# Anatomy of an Interface: A Minibinder Against Ribosomal Protein bL9

## The starting design and how it sits

The target is the large ribosomal subunit protein bL9 from Gammaproteobacteria, possibly a single domain of it. All structures and binding outcomes described here were predicted by computer, not measured, and whether any of these designs binds in reality is unknown.

Target sequence: MNIILLDKIANLGGLGDQVTVKSGYARNFLFPQGKAVPATKDNVEKFEARRAELEAKIAEQLAAANARAEKVAELAEVTIAAPAGDEGKLFGSVGTRDIADAITAAGVEVQKAEVKLPTGTLRETGEYDIDLQLHSDVITSIKVIIIAEA

The binder is a minibinder of 91 residues, built mostly from helices.

Starting design: SRARRRRFLAQQRRLLRRAIAFAERQTRNHEIAVRALAAILAGFPRLLREREFRERIERFIERLERADLSESVRERLRDARREFERIVAAQ

In silico complex, binder last:
């Protein structure tokens, strides 16, 4: 009997796998416990449609992230003016929110969580290469120029 | 830098190949196939001008155009064909 698994089952497979088992095992154990359904044409089609829908959403999210990465590349850089004292030391600091806001103001929407500052906030004027993780599979970078506020 | 840009383009090509393969596997669900096509066109316009991807997408669109589609899916496919032609024509 062909079945579709609804859960991970040791020695059989994982969620969504179509496997062949003895009819008694399916009818007396798997089906009553909600661990599988018969691999009928209707069930196979329903399960395939749900998987395809999820994968389509993943592709759409990836495409959107990649389109944002291309727009960031077109900007190439953003400038942030911040209050500074002697020798380029900032009175405060520039963090992920400040960088995300600057990029968003320049025309590409970026969230604070997408900005990576592995060594912490920036405390001096200068030029910095800042990584953006726009999606788990999409990383790009932008030059952030910090200047003293007049 | 040249190395960072080369790595970024390699990543984009891998992602694009994966997205196209997904779309091509949708042999029975034409709505999902056209939806995936639209996402590819929106996300990778620069790479679609390259010969490898341009020819592969052209063949995929032709396959869908020959399929028995609902009118709503056919209309979305026409929109996708127009967008593809716009991308290929851009310099």
């Amino acid at each position: 009997m062909n079945i579709i698994l609804l859960d991970k089952i040791a020695n059989l497979g994982g969620l969504g796998d179509q496997v062949t088992v003895k009819s008694g095992y399916a009818r007396n154990f798997l089906f009553p416990q909600g661990k599988a359904v018969p691999a009928t044409k209707d069930n196979v089609e329903k399960f395939e449609a749900r998987r395809a829908e999820l994968e389509a959403k993943i592709a759409e999210q990836l495409a959107a992230a990649n389109a944002r990465a291309e727009k960031v590349a077109e900007l190439a850089e953003v400038t942030i003016a911040a209050p500074a004292g002697d020798e380029g030391k900032l009175f405060g600091s520039v963090g992920t929110r400040d960088i995300a806001d600057a990029i968003t103001a320049a025309g590409v929407e970026v969230q604070k969580a997408e900005v990576k500052l592995p060594t912490g906030t920036l405390r001096e004027t200068g030029e910095y290469d800042i990584d953006l993780q726009l999606h788990s599979d999409v990383i790009t970078s932008i030059k952030v120029i910090i200047i003293a506020e007049a | 830098s040249r190395a960072r840009r080369r790595r970024f383009l390699a990543q984009q090509r891998r992602l694009l190949r994966r997205a196209i393969a997904f779309a091509e596997r949708q042999t029975r669900n034409h709505e999902i196939a056209v939806r995936a096509l639209a996402a590819i066109l929106a996300g990778f316009p620069r790479l679609l001008r390259e010969r490898e991807f341009r020819e592969r997408i052209e063949r995929f669109i032709e396959r869908l155009e020959r399929a028995d589609l609902s009118e709503s899916v056919r209309e979305r496919l026409r929109d996708a064909r127009r967008e593809f032609e716009r991308i290929v024509a851009a310099q």

In the modelled complex, the binder's first two helices and the loop after them met two surfaces of the target. One was a helical stretch from Ala52 to Glu70, lined with small alanines and many glutamates. The other was a strand region, with a neighboring loop, from Asp129 to Ser141.

Helix 1 of the binder spanned both surfaces. Near its start, Arg4 formed a salt bridge with the target's Asp129, and Phe8 lay against Ala69 and Thr140. Gln11 hydrogen-bonded to the backbone of Asp137, and Gln12 to Asn66 and Glu70. Further along, Leu15 rested on Leu62 and Asp137, Arg18 paired with Asp137, Phe22 covered Ala52, Glu55 and Ala56, and Arg25 paired with Glu55.

Helix 2 of the binder added Ile32 against Ala56, Arg35 in salt bridges with Glu53 and Glu60, and Ala39 beside Glu60. The backbone of Gly43 hydrogen-bonded to Asn66, which also met Phe44 in the loop that followed. Each step below tested one or two edits on the reference, the best design so far.

## From the middle of helix 1 to the end of helix 2

The first step tested L15R, in the middle of helix 1. What L15R does to binding, by prediction, is weaken it greatly. Leu15 had rested on the target's Leu62 and Asp137, and with arginine there the model could no longer place the binder reliably. A long charged side chain is probably a poor partner for nonpolar Leu62, even with the acidic Asp137 nearby. The reference stayed as it was.

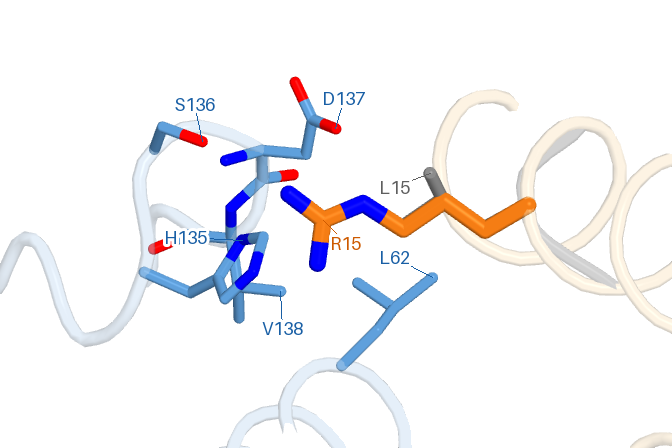
L15R beside the target's Leu62, His135, Ser136, Asp137 and Val138, with the old side chain in gray, the new one in orange and the target's residues in blue. Dashes in these pictures mark polar contacts in a single prediction; the text goes by what most predictions agree on, which may be fewer bonds.

The next step tested R18Q, one helical turn further along. Relative to the reference, R18Q was predicted to make the interaction with the target neither appreciably stronger nor weaker. Arg18 had formed a salt bridge with the target's Asp137, while the uncharged Gln18 made no lasting contact. The binder's Arg35 also lost its packing against Glu60. The salt bridge at position 18 may therefore contribute little overall. The edit was not carried forward.

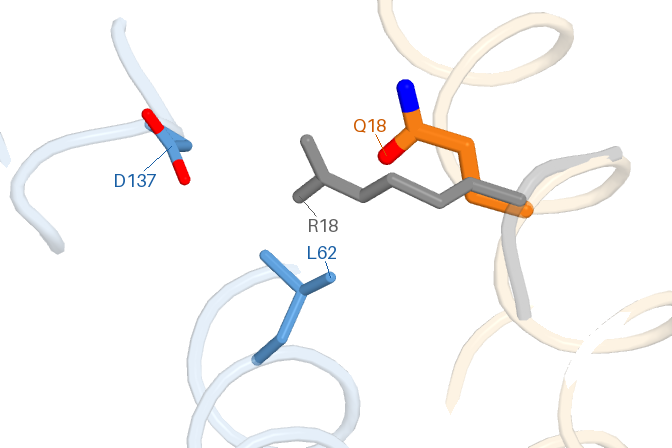
R18Q beside the target's Leu62 and Asp137.

The following step combined A42G, near the end of helix 2, with I57V, in helix 4. The predicted affinity conferred by A42G/I57V exceeds that of the reference. The contacts do not explain why. Residue 42 only grazed the target's Ala67 before and after, and residue 57 had no lasting contact in either form. Elsewhere, the hydrogen bond from Gln11 to the backbone of Asp137 and the packing of Arg35 on Glu60 both disappeared. Because the edits came together, neither can be given the credit. The double variant became the new reference.

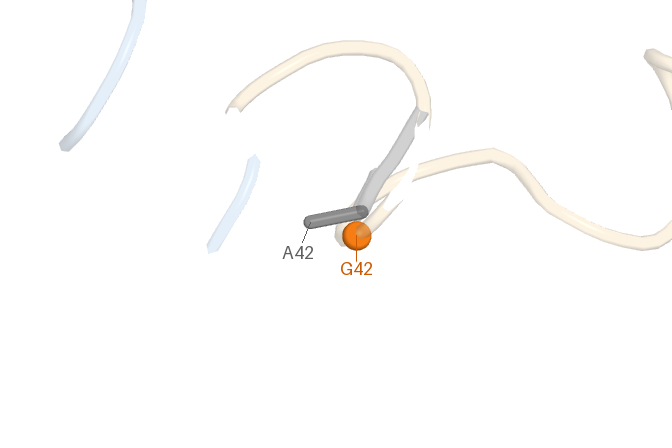
A42G on helix 2, with no target residue close enough to be drawn.

## Phe8 and Arg35

The next step returned to the start of helix 1 with F8L. With F8L, predicted binding holds about steady. Phe8 had lain against the target's Ala69 and Thr140, whereas Leu8 made only light contact with Ile139 and Thr140. The binder's Ile32 gained a contact with Glu53. Leucine is smaller than phenylalanine but still nonpolar, which may be enough at this site. The reference was kept.

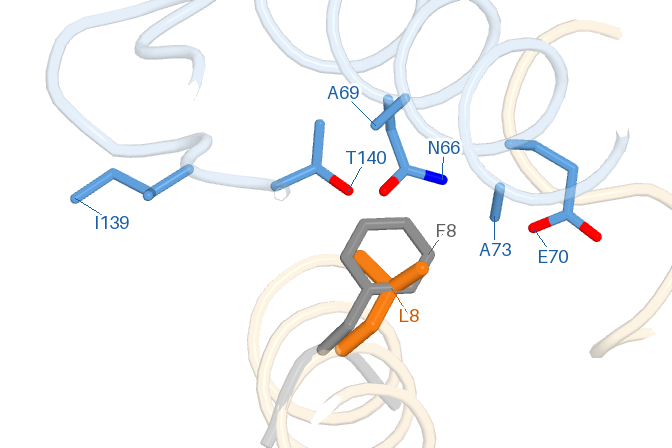
F8L beside the target's Asn66, Ala69, Glu70, Ala73, Ile139 and Thr140.

The same position was then given F8S. The interaction made by the F8S variant is predicted to lose a great deal of strength against the reference. The contacts of Phe8 with Ala69 and Thr140 were replaced by a model too uncertain to read. Serine is small and polar, so it probably cannot supply the nonpolar surface that both phenylalanine and leucine offer. The reference did not change.

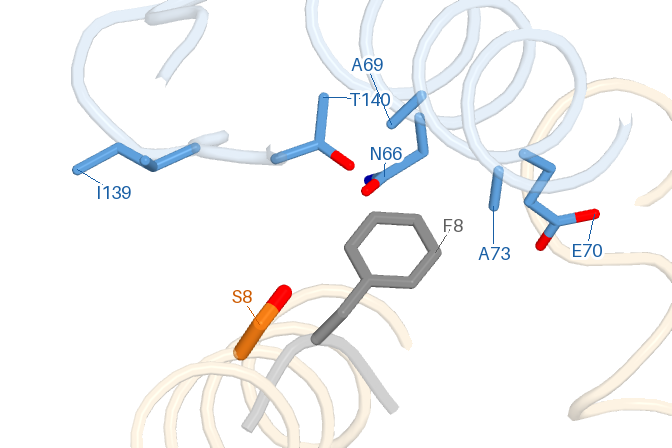
F8S beside the target's Asn66, Ala69, Glu70, Ala73, Ile139 and Thr140.

Attention moved to helix 2 with R35G. In our computational screen, R35G was predicted to weaken binding by a large margin. Arg35 had formed salt bridges with two acidic target residues, Glu53 and Glu60. Glycine has no side chain with which to replace them, and the binder's placement became unreliable. The loss of a positive charge facing two negative ones is a likely reason. The reference stood.

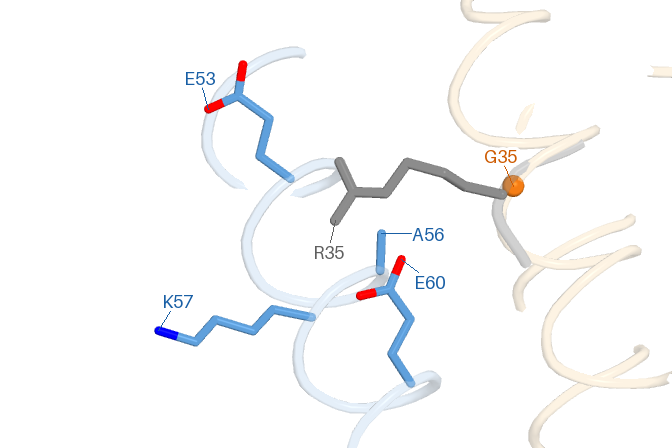
R35G beside the target's Glu53, Ala56, Lys57 and Glu60.

## Aromatic and aliphatic contacts along the target helix

The next step paired F22W, in helix 1, with F44L, in the loop after helix 2. What F22W/F44L does to binding is expected to be a severe weakening. In the reference, Phe22 lay against the target's Glu55 and Ala56, and Phe44 against Ala63 and Asn66. Neither replacement could be placed with confidence. Tryptophan is bulkier than phenylalanine and leucine lacks the aromatic ring, so either change might be to blame, and this pair cannot separate them. The reference remained in place.

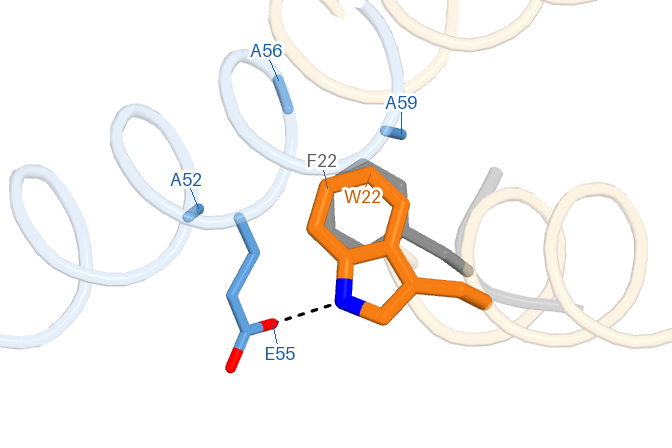
F22W beside the target's Ala52, Glu55, Ala56 and Ala59.

Position 15 was revisited with L15I. Relative to the reference, L15I is predicted to make the interaction with the target weaker. The contact list does not show why, since both leucine and isoleucine rested on the target's Leu62. The two side chains are equal in size and both nonpolar, but they branch differently, so the fit of the side chain may matter here. The edit was dropped.

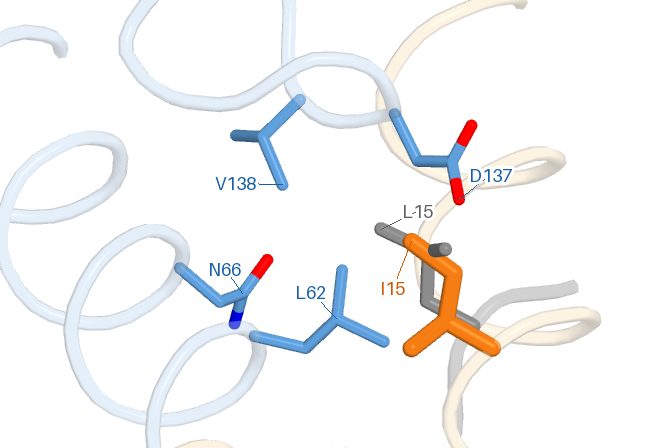
L15I beside the target's Leu62, Asn66, Asp137 and Val138.

The loop was tested again, this time with F44I alone. The predicted affinity conferred by F44I trails that of the reference by a wide margin. Phe44 had covered the target's Ala63 and Asn66, and no trustworthy placement was found for Ile44. Isoleucine is nonpolar but has no ring, which suggests that greasiness alone does not meet the need at this position. The reference was retained.

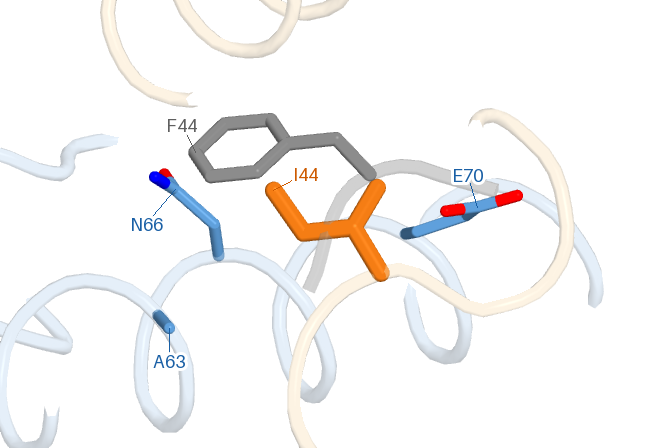
F44I beside the target's Ala63, Asn66 and Glu70.

Next came Q11S together with L15T, two edits on helix 1. With Q11S/L15T, predicted binding weakens. In the reference, Gln11 lay against the target's Val138 and hydrogen-bonded to the backbone of Ile139, while Ser11 merely brushed Asp137. Thr15 still touched Leu62, as Leu15 had. Serine's shorter side chain probably cannot make glutamine's contacts, but the share of the loss due to each edit is unknown. The reference was unchanged.

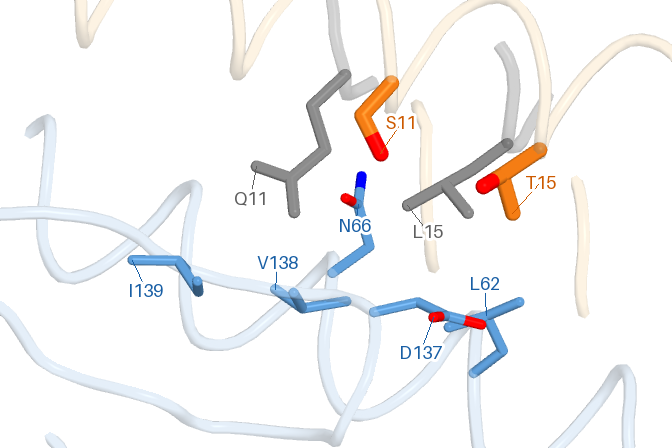
Q11S/L15T beside the target's Leu62, Asn66, Asp137, Val138 and Ile139.

Helix 2 was examined next with I32L. The interaction made by the I32L variant is predicted to lose much of its strength against the reference. Ile32 had nestled against the target's Ala52 and Ala56, and the model with Leu32 was not reliable enough to show what took its place. Leucine matches isoleucine in size and polarity, so the different branching of the side chain is the plainest candidate cause. The edit was not kept.

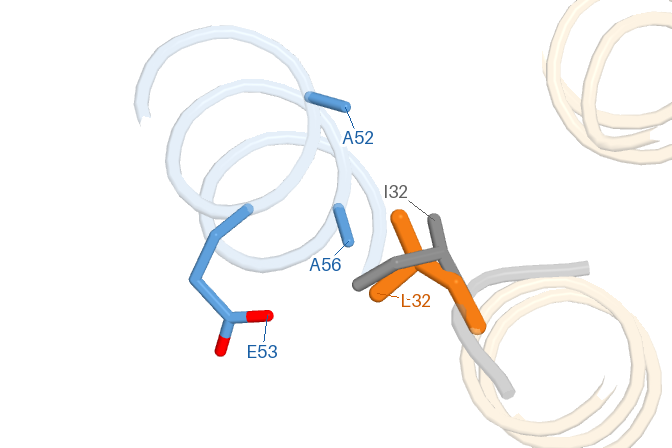
I32L beside the target's Ala52, Glu53 and Ala56.

## Helix 1 and the loop, revisited

The next step tested Q12A on helix 1. In our computational screen, Q12A was predicted to strengthen binding. Gln12 had lain against the target's Asn66 and hydrogen-bonded to Glu70, while Ala12 only skimmed Asn66. The gain came despite fewer visible contacts. Perhaps the smaller, nonpolar alanine avoids a cost of holding a polar side chain there that the hydrogen bond did not repay. Q12A was carried forward in the new reference.

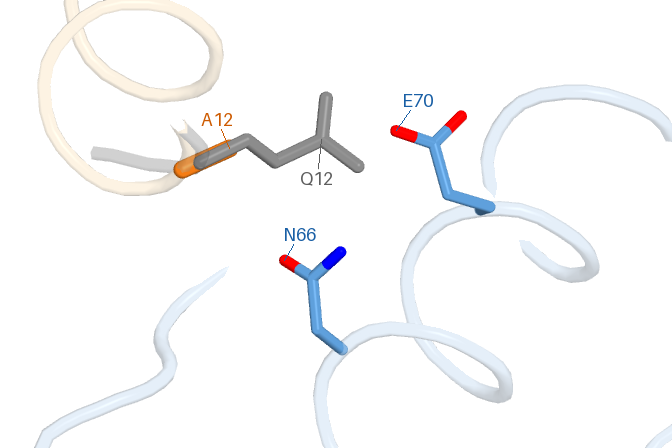
Q12A beside the target's Asn66 and Glu70.

F8L was then tried again in this new setting. What F8L does to binding, according to the prediction, is leave it roughly as is. Phe8 now lay against the target's Ala69, Glu70 and Thr140, while Leu8 had only glancing contact with Ala69, Ala73, Ile139 and Thr140. The binder's Arg4 gained a hydrogen bond to Ser141. As before, a smaller nonpolar side chain seems to be tolerated. The reference kept its phenylalanine.

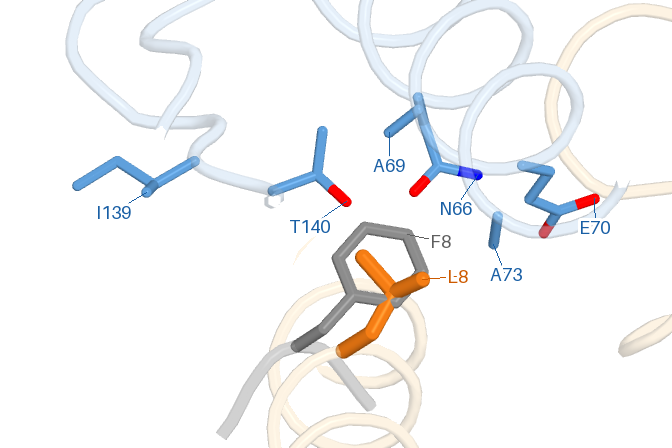
F8L, on the updated reference, beside the target's Asn66, Ala69, Glu70, Ala73, Ile139 and Thr140.

The loop came up once more with F44T. Relative to the reference, F44T is predicted to make the interaction with the target much weaker. The contacts of Phe44 with Ala63 and Asn66 gave way to a model without a dependable placement. Threonine is smaller, more polar and not aromatic, so it probably cannot cover the surface that phenylalanine does. The reference was left alone.

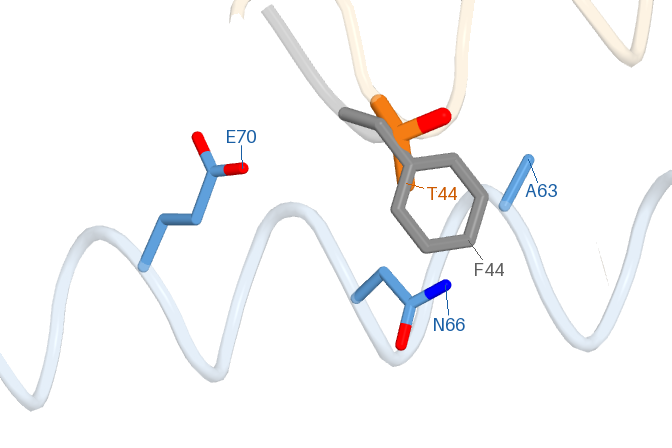
F44T beside the target's Ala63, Asn66 and Glu70.

The next step tested A19I, on helix 1 between Leu15 and Phe22. The predicted affinity conferred by A19I exceeds that of the reference by a large margin. Ala19 had made no lasting contact with the target, whereas Ile19 rested on Ala59. The binder's Phe22 also gained a contact with Ala52. A larger nonpolar side chain probably fills space beside the small alanine that the original residue left unused. A19I joined the reference.

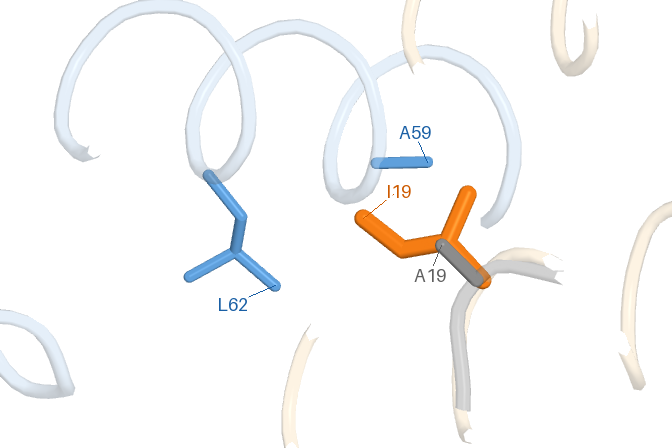
A19I beside the target's Ala59 and Leu62.

The following step combined R25Y, late in helix 1, with R46N, in helix 3. With R25Y/R46N, predicted binding holds approximately steady. Arg25 had only grazed the target's Glu55, and Tyr25 made no lasting contact. Residue 46 skimmed Glu70 in both forms, and the binder's Ile32 gained a contact with Ala52. With so little contact at either position beforehand, there was probably little to lose, although opposing effects could be hidden in a pair. The reference was not replaced.

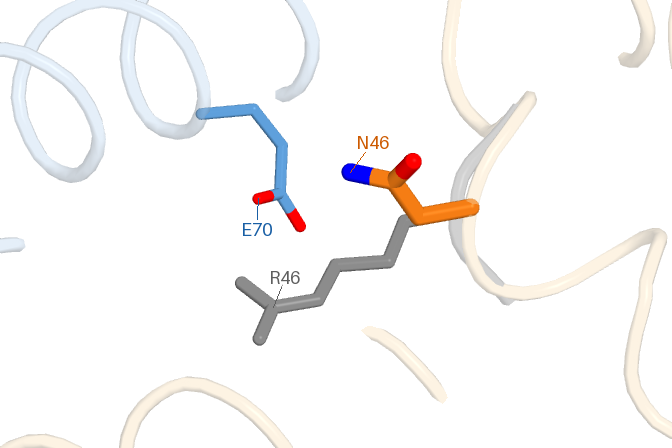
R46N beside the target's Glu70.

## The final design

The best design overall was the last reference, which carried A42G, I57V, Q12A and A19I.

Final design: SRARRRRFLAQARRLLRRIIAFAERQTRNHEIAVRALAAILGGFPRLLREREFRERVERFIERLERADLSESVRERLRDARREFERIVAAQ

It was predicted to bind far more strongly than the starting design, and its modelled interface was confident. Arg4 now paired with both Asp129 and Asp131 of the target, and Ile19 and Phe22 covered the alanines from Ala52 to Ala59.

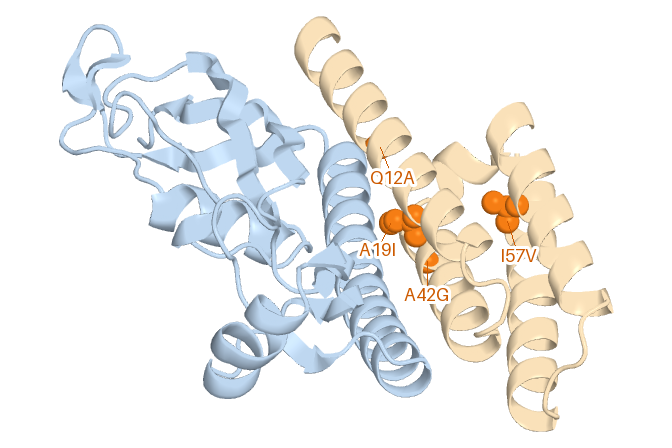
The whole final complex, with the target in pale blue, the binder in pale orange, and the side chains that differ from the starting design as orange spheres.

## What this target wants from a binder

The predictions favor a nonpolar ridge along the target's alanine-rich helix, flanked by charges that answer its acids. At position 44, phenylalanine is favored over isoleucine and threonine, each of which cost a great deal alone, and leucine fared badly when paired with F22W. Phe22 is best kept, though its replacement was never tested by itself. Ile32 should stay isoleucine, since even leucine was predicted to be costly. Leu15 should stay leucine: isoleucine was worse, arginine far worse, and threonine worse alongside Q11S.

Position 8 is more forgiving. It needs a nonpolar side chain, with phenylalanine and leucine about equal, but not serine. Position 19 rewards a larger nonpolar residue that can reach the target's Ala59.

Charge matters selectively. Arg35, facing Glu53 and Glu60, looks essential, or at least cannot give way to glycine. Arg18 appears dispensable despite its salt bridge to Asp137. Arg4 faces Asp129 and Asp131 and makes chemical sense, but it was never tested.

Polar contacts also need judging one by one. Replacing Gln12 with alanine was favored even though a hydrogen bond was lost, while Gln11 is prudent to keep, its one test having been paired with a change at Leu15. The predictions thus advise against putting charge or small polar groups into the nonpolar ridge, and against assuming that every visible hydrogen bond or salt bridge earns its place. The benefit of A42G/I57V remains unexplained, a reminder that contacts do not account for everything.